Variants of a nanobody against a Photorhabdus cytoplasmic protein

Target, a cytoplasmic protein from Photorhabdus (possibly one domain of it): MRVISRTPFIEAQKRFPNERDAIQGVYLLLKSLNVKTPLELKQYFPSLDRFKYRARWWCIDIGGNNVRLLAFIEFSMGHCYIKHILSHTEYDKLTDYYRRNRA

Starting nanobody, numbered sequentially along the chain: EVQLVESGGGLVQPGGSLRLSCAASGRTSRILSMAWYRQAPGKGRELVAGIVIYLRPDYADSVKGRFTISRDNAKNTLYLQMNSLRPEDTAVYYCAASLAFFPGGFRGMEEYINYWGQGTLVTVSS

Predicted starting complex, target first:
Amino acid sequence: MRVISRTPFIEAQKRFPNERDAIQGVYLLLKSLNVKTPLELKQYFPSLDRFKYRARWWCIDIGGNNVRLLAFIEFSMGHCYIKHILSHTEYDKLTDYYRRNRA
Amino acid sequence: EVQLVESGGGLVQPGGSLRLSCAASGRTSRILSMAWYRQAPGKGRELVAGIVIYLRPDYADSVKGRFTISRDNAKNTLYLQMNSLRPEDTAVYYCAASLAFFPGGFRGMEEYINYWGQGTLVTVSS
């Protein structure tokens, strides 16, 4: 897939050193994949789930429940726009924000 | 589909060594995670060692320092070098493969294993 961009992954590796290898692995895998559907992507990432409050937004757990990736994914074009890479606590706060501010 | 065929099992004395091989064939380019599991008589199946793409190998505590897992991607073959073998290592050893990426390793991930080999028996006895 075309992953836009690498910068959030570099920053997340600095913030979450215990998950550094897992964060880098997620980036490399997303970049290497050629998937056309959410079901195909879920075969590679069992934790893949829809983000309720934004169309075409998806969540992937990294390192168990410590780190979460949130992305807009256009499957028809194979584009993955990284929105956030967050701690569990930050993700809960962000979820509340998007719930109150639906697009 | 993927087929996994184990070999290299047998009878060995305590303190001895064996090298297990798992040949993968078929649509192997999609395999992201491979592991060795084992099952002793009357016991549940347990993880021995695993490799997830981009991650360092993972080992059960009981085998750390004695066993080494490796993967030859050119040959689509998974290896387990077993040194300093003990009677408690006696089990059927299974090769396992998954299409999934396991960012936290293999613990709790047995239900996401897509392919199992038939197993190879390792007996450690004096």
């Amino acid at each position: 897939m075309r992953v836009i961009s690498r910068t959030p992954f570099i920053e997340a590796q600095k913030r979450f050193p215990n998950e550094r290898d897992a964060i880098q692995g997620v980036y490399l895998l997303l970049k290497s994949l050629n998937v056309k559907t959410p079901l195909e992507l879920k075969q590679y990432f069992p934790s893949l789930d829809r983000f309720k409050y934004r169309a075409r937004w998806w969540c992937i757990d990294i390192g168990g429940n410590n780190v979460r990736l949130l992305a807009f994914i256009e499957f028809s074009m194979g584009h993955c726009y990284i929105k956030h890479i967050l701690s569990h606590t930050e993700y809960d706060k962000l979820t509340d924000y998007y719930r109150r501010n639906r697009a | 589909e993927v087929q996994l065929v184990e070999s290299g099992g047998g009878l060995v004395q305590p303190g001895g060594s064996l090298r297990l091989s798992c040949a993968a064939s078929g649509r192997t380019s999609r395999i992201l995670s491979m592991a060795w599991y084992r099952q002793a008589p009357g016991k549940g199946r347990e993880l021995v060692a695993g490799i997830v793409i981009y991650l360092r190998p993972d080992y059960a505590d009981s085998v750390k320092g004695r066993f080494t897992i490796s993967r030859d991607n050119a040959k689509n073959t998974l290896y387990l070098q077993m040194n300093s073998l003990r009677p408690e290592d006696t089990a059927v050893y299974y090769c396992a493969a998954s299409l999934a990426f396991f960012p936290g390793g293999f613990r709790g991930m047995e239900e996401y294993i897509n392919y199992w080999g038939q197993g190879t028996l390792v007996t450690v006895s004096s």

All structures and binding changes here are a computational model's predictions, not measurements.

The first candidate carried A100->G and Y112->N, both in the nanobody's CDR3 loop, and was disfavored by the calculation. In the starting design, both residues had rested against P46 in a target loop. Glycine removes a methyl group and loosens the backbone, while asparagine replaces an aromatic ring with a small amide. The candidate could not be placed reliably on the target, and the starting design remained the parent, the best so far and the base for the next edits.

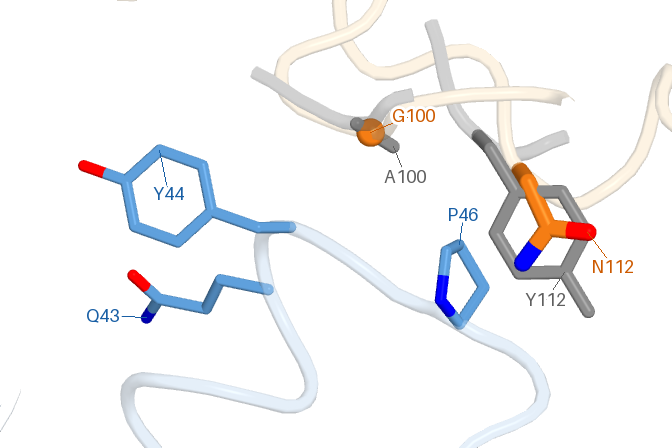
A100->G and Y112->N near target Q43, Y44 and P46, with old side chains gray, new ones orange and target residues blue. The close-ups each come from a single predicted structure, whose polar contacts are dashed; the text goes by what most predictions agree on, which may be fewer bonds.

E111->R, in CDR3, was predicted to strengthen binding. Neither the glutamate nor the arginine kept a consistent contact with the target, so the contacts do not explain the gain. Reversing the charge may have altered longer-range electrostatics or the loop's shape. This candidate became the parent.

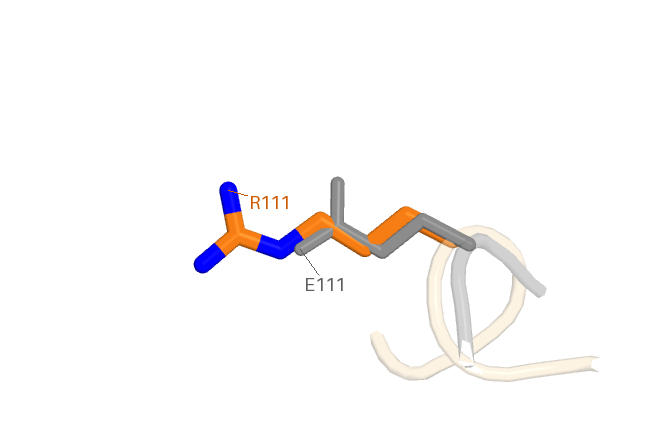
E111->R, with no target residue near enough to draw.

With F101->D and Y112->W in CDR3, predicted affinity was far lower. The binder's F101 had nestled against target G25, V26 and L29 in a helix and F45 in a loop, with a backbone hydrogen bond to target Y44. Burying a charged aspartate on that nonpolar patch would probably be costly, although the larger ring at 112 may also have disturbed the contact with target P46. No dependable bound arrangement emerged, and both edits were dropped.

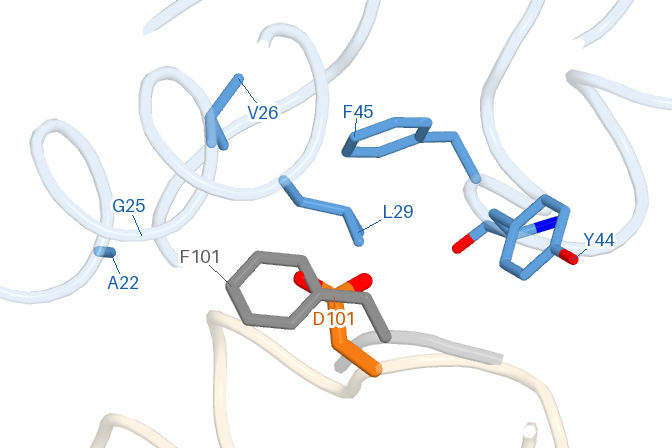
F101->D laid onto the parent's pose, among target G25, V26, L29, Y44 and F45.

The next candidate combined V52->A in CDR2 with I113->V in CDR3, and it outperformed the parent in silico. Neither position engaged the target steadily before or after, but contacts shifted elsewhere. Binder P103 gained a contact with target V26 and a backbone hydrogen bond to target G63, binder G104 gained a backbone bond to target G64, and binder L55 lost its contact with target D21. One or both of the smaller side chains may have let the loops settle differently. Both edits were carried forward.

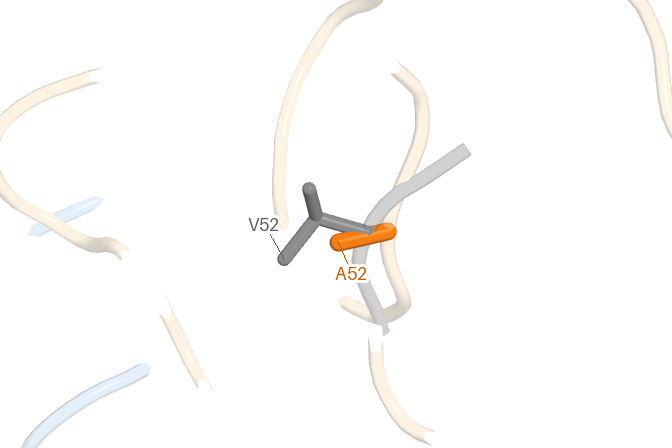
V52->A, with no target residue close enough to appear.

G104->S and Y112->I, both in CDR3, were strongly disfavored by the calculation. The serine hydrogen-bonded to the backbone of target D61 and G64, where the glycine had bonded to G64, and the isoleucine still lay against target P46. These contacts do not account for the loss. Glycine can adopt backbone angles that strain other residues, and isoleucine lacks tyrosine's flat face, so either edit could have contributed. Neither was kept.

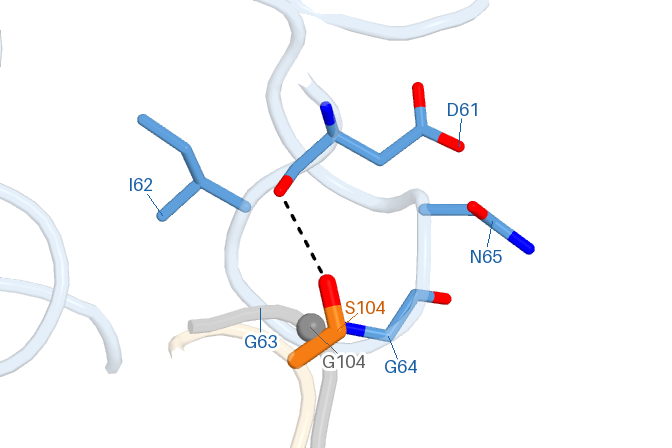
G104->S beside target D61, I62, G63, G64 and N65.

A100->F was predicted to weaken binding greatly. Where the alanine had met target P46, the phenylalanine met both P46 and Q43. The ring was probably too bulky for this spot, and fitting it in may have strained the neighboring stretch of CDR3. The parent kept its alanine.

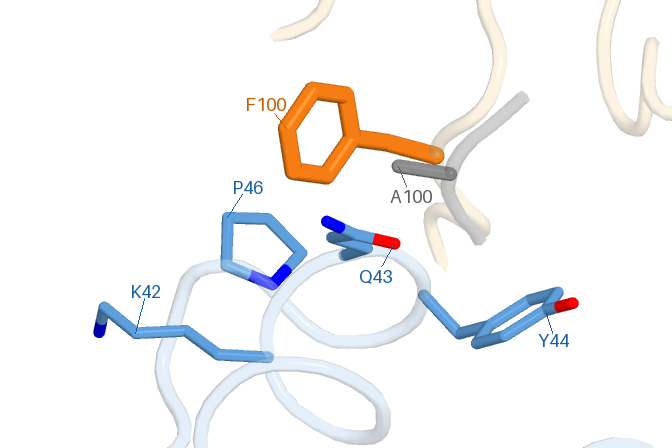
A100->F near target K42, Q43, Y44 and P46.

The candidate with Y112->S underperformed in silico and was set aside. The tyrosine had lain against target P46, which the serine only grazed. Aromatic rings stack well on proline, and a short polar side chain likely left too much of this one uncovered.

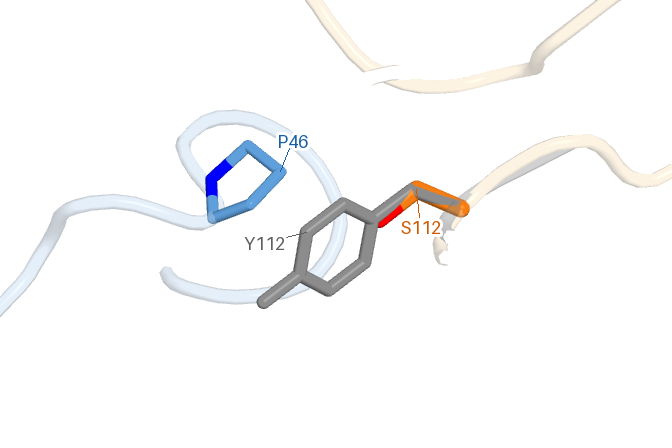
Y112->S next to target P46.

Pairing A100->S with Y112->N left predicted affinity about the same. Both new residues still met target P46, and the serine added a hydrogen bond to the backbone of target Q43. Serine is close to alanine in size, and its bond may have offset a cost of losing the tyrosine ring. Y112->N had fared worse alongside glycine at 100, though in a different parent. Neither edit was adopted.

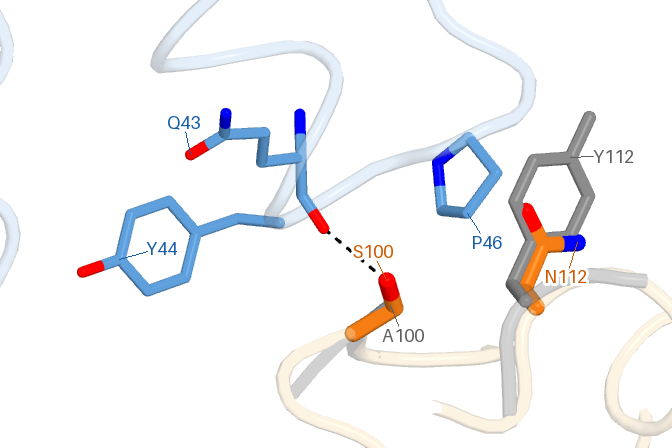
A100->S and Y112->N with target Q43, Y44 and P46.

Y54->F in CDR2, together with A100->T in CDR3, was expected to hurt binding badly. In the parent, Y54 leaned on G25 and L28 of the target helix, and A100 on target P46. The candidate had no trustworthy placement, so its contacts could not be compared. Threonine's branched side chain may have crowded position 100, or the tyrosine hydroxyl may have mattered. The parent stood.

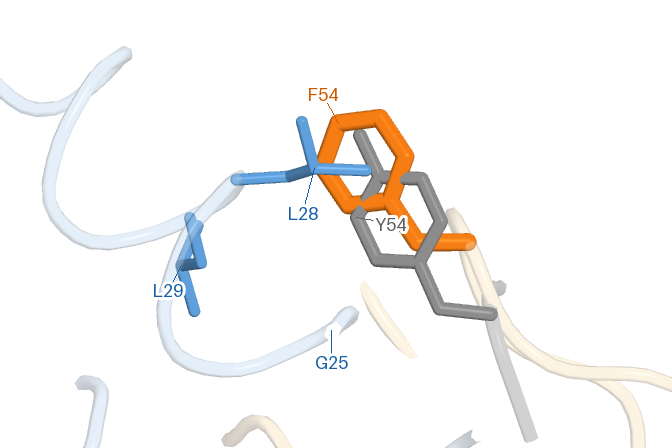
Y54->F by target G25, L28 and L29.

For L55->I in CDR2, predicted affinity was lower. The leucine had touched target A22, and the isoleucine touched both A22 and D21, so lost contact does not explain the result. Isoleucine branches closer to the backbone, which may have suited this loop less well. Leucine stayed.

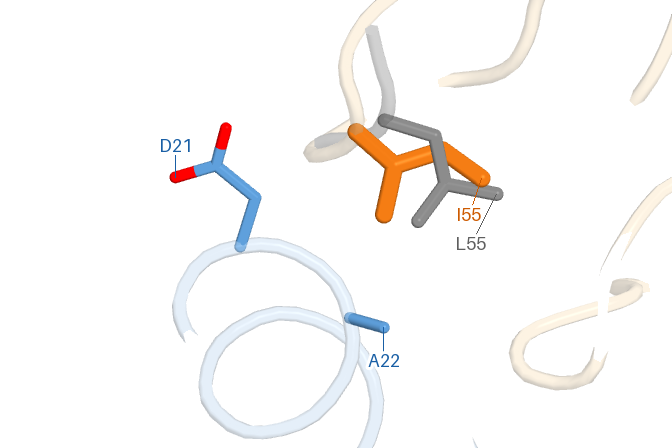
L55->I near target D21 and A22.

R56->K, also in CDR2, made no appreciable difference in the calculation. The arginine had lain against target D21 and formed a salt bridge with it, while sitting near the positive charge of target R20. Lysine still touched D21 but had neither the salt bridge nor the close approach to R20. The lost attraction and the relieved repulsion may have roughly cancelled, and arginine was retained.

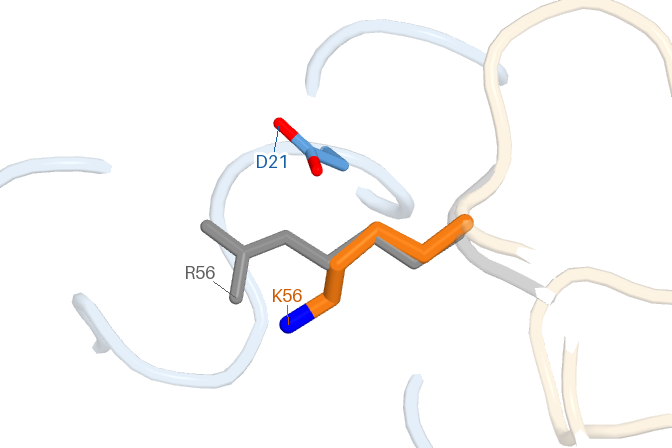
R56->K beside target D21.

A candidate bearing L99->N and P103->L in CDR3 underperformed in silico by a wide margin. Binder L99 had only brushed target Q43 and Y44, whereas P103 had fitted against target V26, F45 and I62 and made a backbone bond to target G63. The loss of the rigid, well-seated proline is a plausible cause, but the edits came together and the model could not settle on a bound structure. Both were discarded.

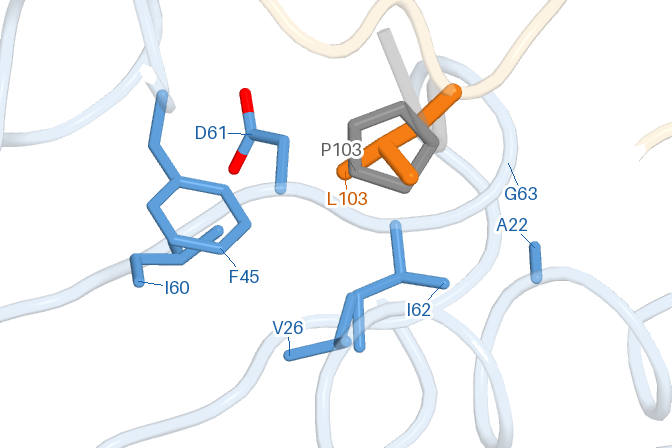
P103->L among target V26, F45, I62 and G63.

F101->I was predicted to weaken binding sharply. The isoleucine preserved the backbone bond to target Y44 and the contacts with target L29 and F45, but no longer reached G25 or V26 on the target helix. Being hydrophobic was apparently not enough, and the patch seemed to need the reach of a ring. Phenylalanine remained.

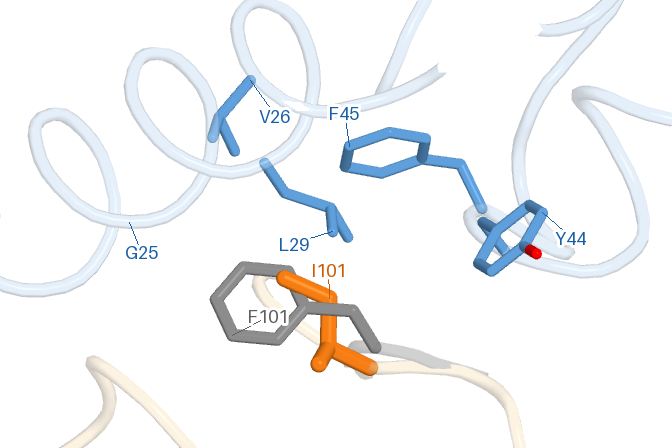
F101->I with target G25, V26, L29, Y44 and F45.

The calculation heavily disfavored A100->W. The alanine had sat against target P46, but with tryptophan no reliable complex was obtained. Like the result for phenylalanine, this suggested that position 100 had room for only a small side chain. The edit was dropped.

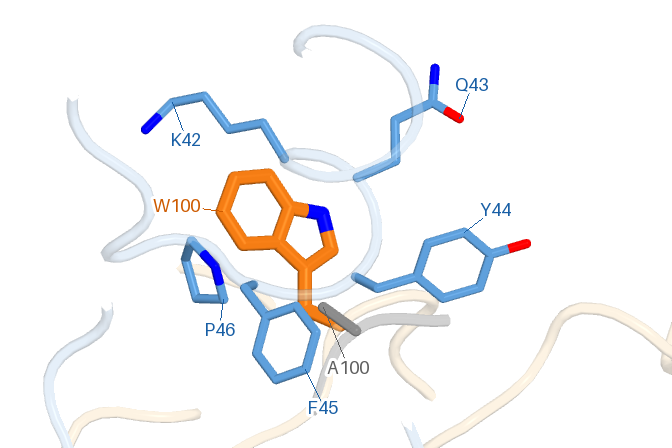
A100->W near target K42, Q43, Y44, F45 and P46.

R30->V in CDR1 was expected neither to help nor to hurt. Although R30 had hydrogen-bonded to target Q43 and Y44 in the starting design, it had no lasting contact in the current parent, and neither did the valine. There was apparently little to lose here, and the parent was left unchanged.

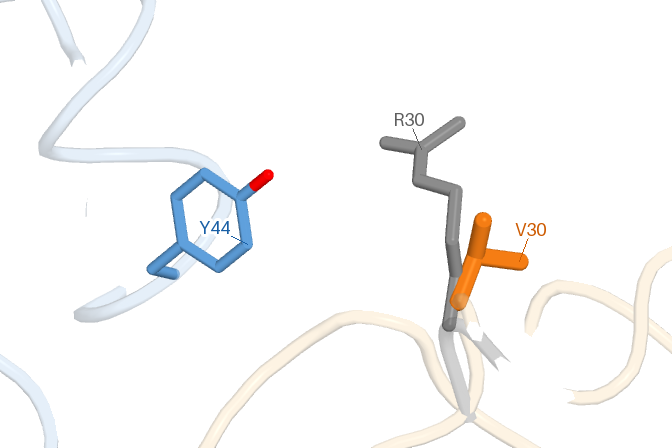
R30->V near target Y44.

With P103->M, predicted affinity was lower. The methionine lay against target A22, V26, I62 and G63, but lacked the proline's contact with target F45 and its backbone bond to G63. The bond from binder G104 to target G64 also disappeared. Elsewhere, binder R30 gained a hydrogen bond to target Y44, and binder L55 shifted from target A22 to D21. Proline probably held CDR3 in a shape that paired with the target's backbone, and it was kept.

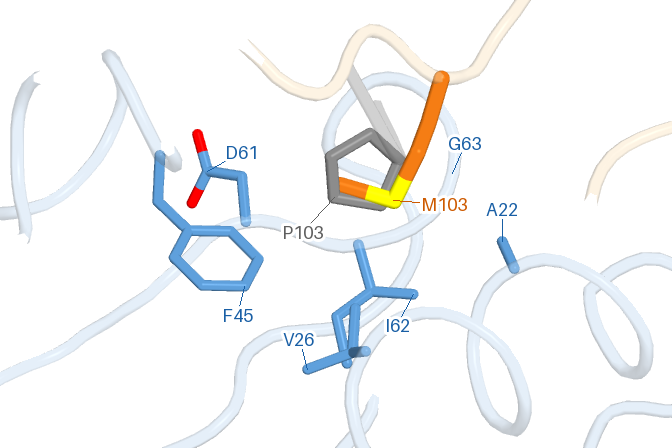
P103->M among target A22, V26, F45, I62 and G63.

G105->N in CDR3 was favored by the calculation. The glycine had only skimmed target G64, while the asparagine settled against it, and binder P103 gained a contact with target A22. In exchange, binder Y54 and L55 lost touch with target G25 and A22, respectively, and binder G104 lost its backbone bond to target G64. The closer fit of CDR3 seems to have outweighed these losses, and this candidate became the parent.

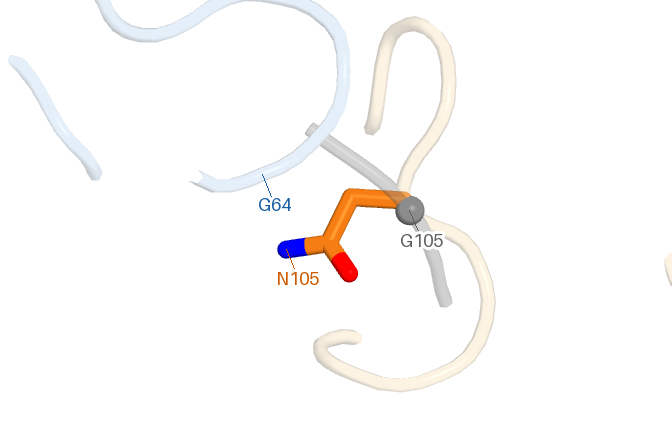
G105->N beside target G64.

N105->L was expected to hurt binding. The asparagine had rested on target G64, but the leucine found no stable partner. A glycine in a loop presents mostly polar backbone, which probably suits an amide better than a hydrocarbon of similar size. Asparagine stayed.

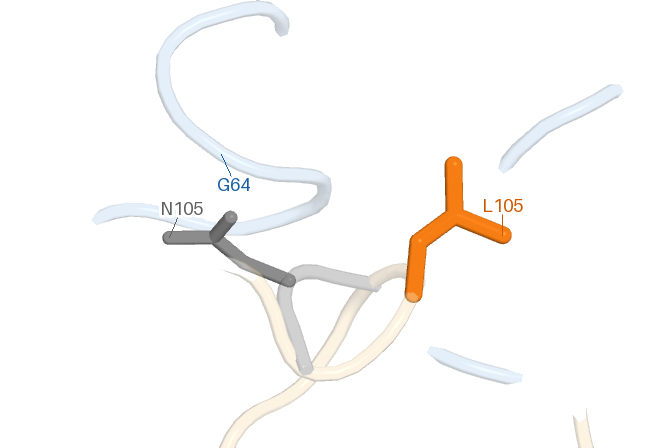
N105->L beside target G64.

P103->L combined with Y112->E gave much lower predicted affinity. In the parent, P103 met target A22, V26 and I62 and bonded to the backbone of target G63, while Y112 covered target P46. The candidate could not be positioned with confidence. Losing proline's rigidity and placing a charge by a nonpolar ring could each have contributed, and neither edit was kept.

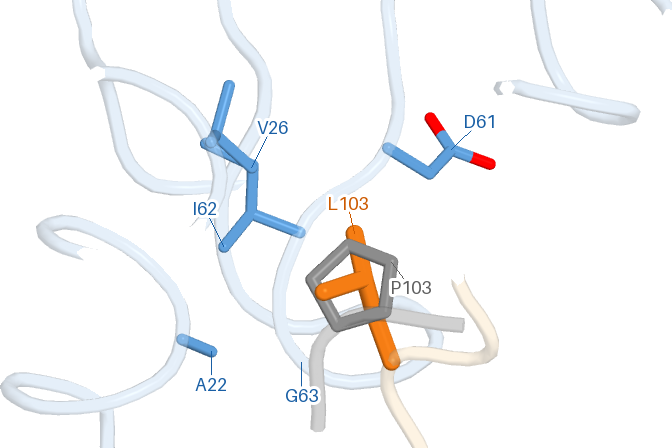
P103->L near target A22, V26, D61, I62 and G63.

The best design overall carried V52->A, G105->N, E111->R and I113->V. Its interface was modelled with confidence, and its predicted affinity was far higher than that of the starting design.

Its sequence: EVQLVESGGGLVQPGGSLRLSCAASGRTSRILSMAWYRQAPGKGRELVAGIAIYLRPDYADSVKGRFTISRDNAKNTLYLQMNSLRPEDTAVYYCAASLAFFPGNFRGMERYVNYWGQGTLVTVSS

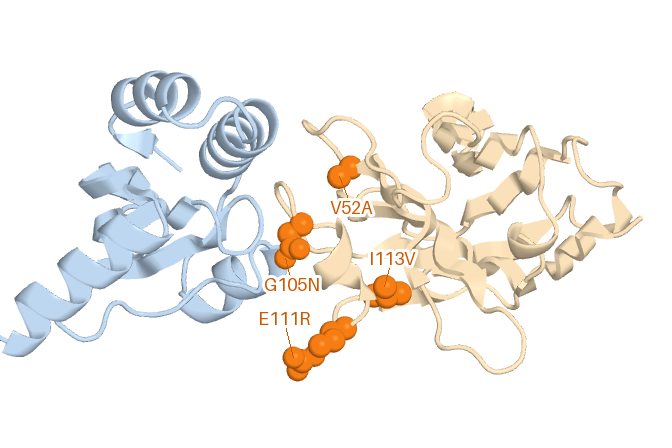
The whole final complex, with the target pale blue, the binder pale orange and side chains that differ from the start as orange spheres.

Against this target, the predictions favor an interface built around CDR3. They favor phenylalanine at binder position 101, spanning target G25, V26, L29 and F45 while its backbone bonds to target Y44. They also favor proline at 103, against target A22, V26 and I62 and bonded to the backbone of target G63, and asparagine at 105, against target G64. Target P46 is well served by the binder's small A100 and aromatic Y112, although serine and asparagine together did about as well there.

Around this core, the favored design sets binder F102 against target P46, binder L32 against target L29 and Y44, and binder Y54 against target L28 and L29, though none of these was varied alone. Either arginine or lysine suits binder position 56, beside target D21. Away from direct contact, the predictions favor the binder's R111 and its A52 and V113 as a pair.

On the binder, the calculations argue against large rings at 100, a shorter aliphatic side chain at 101, a flexible replacement for P103, isoleucine at 55, leucine at 105 and serine at 112. Acidic residues at 101 or 112, serine at 104, and glycine or threonine at 100 also look risky, but each appeared only alongside another edit. Added contacts alone did not ensure higher predicted affinity, which seemed to depend more on whether a side chain fitted the available space and preserved the shape of its loop.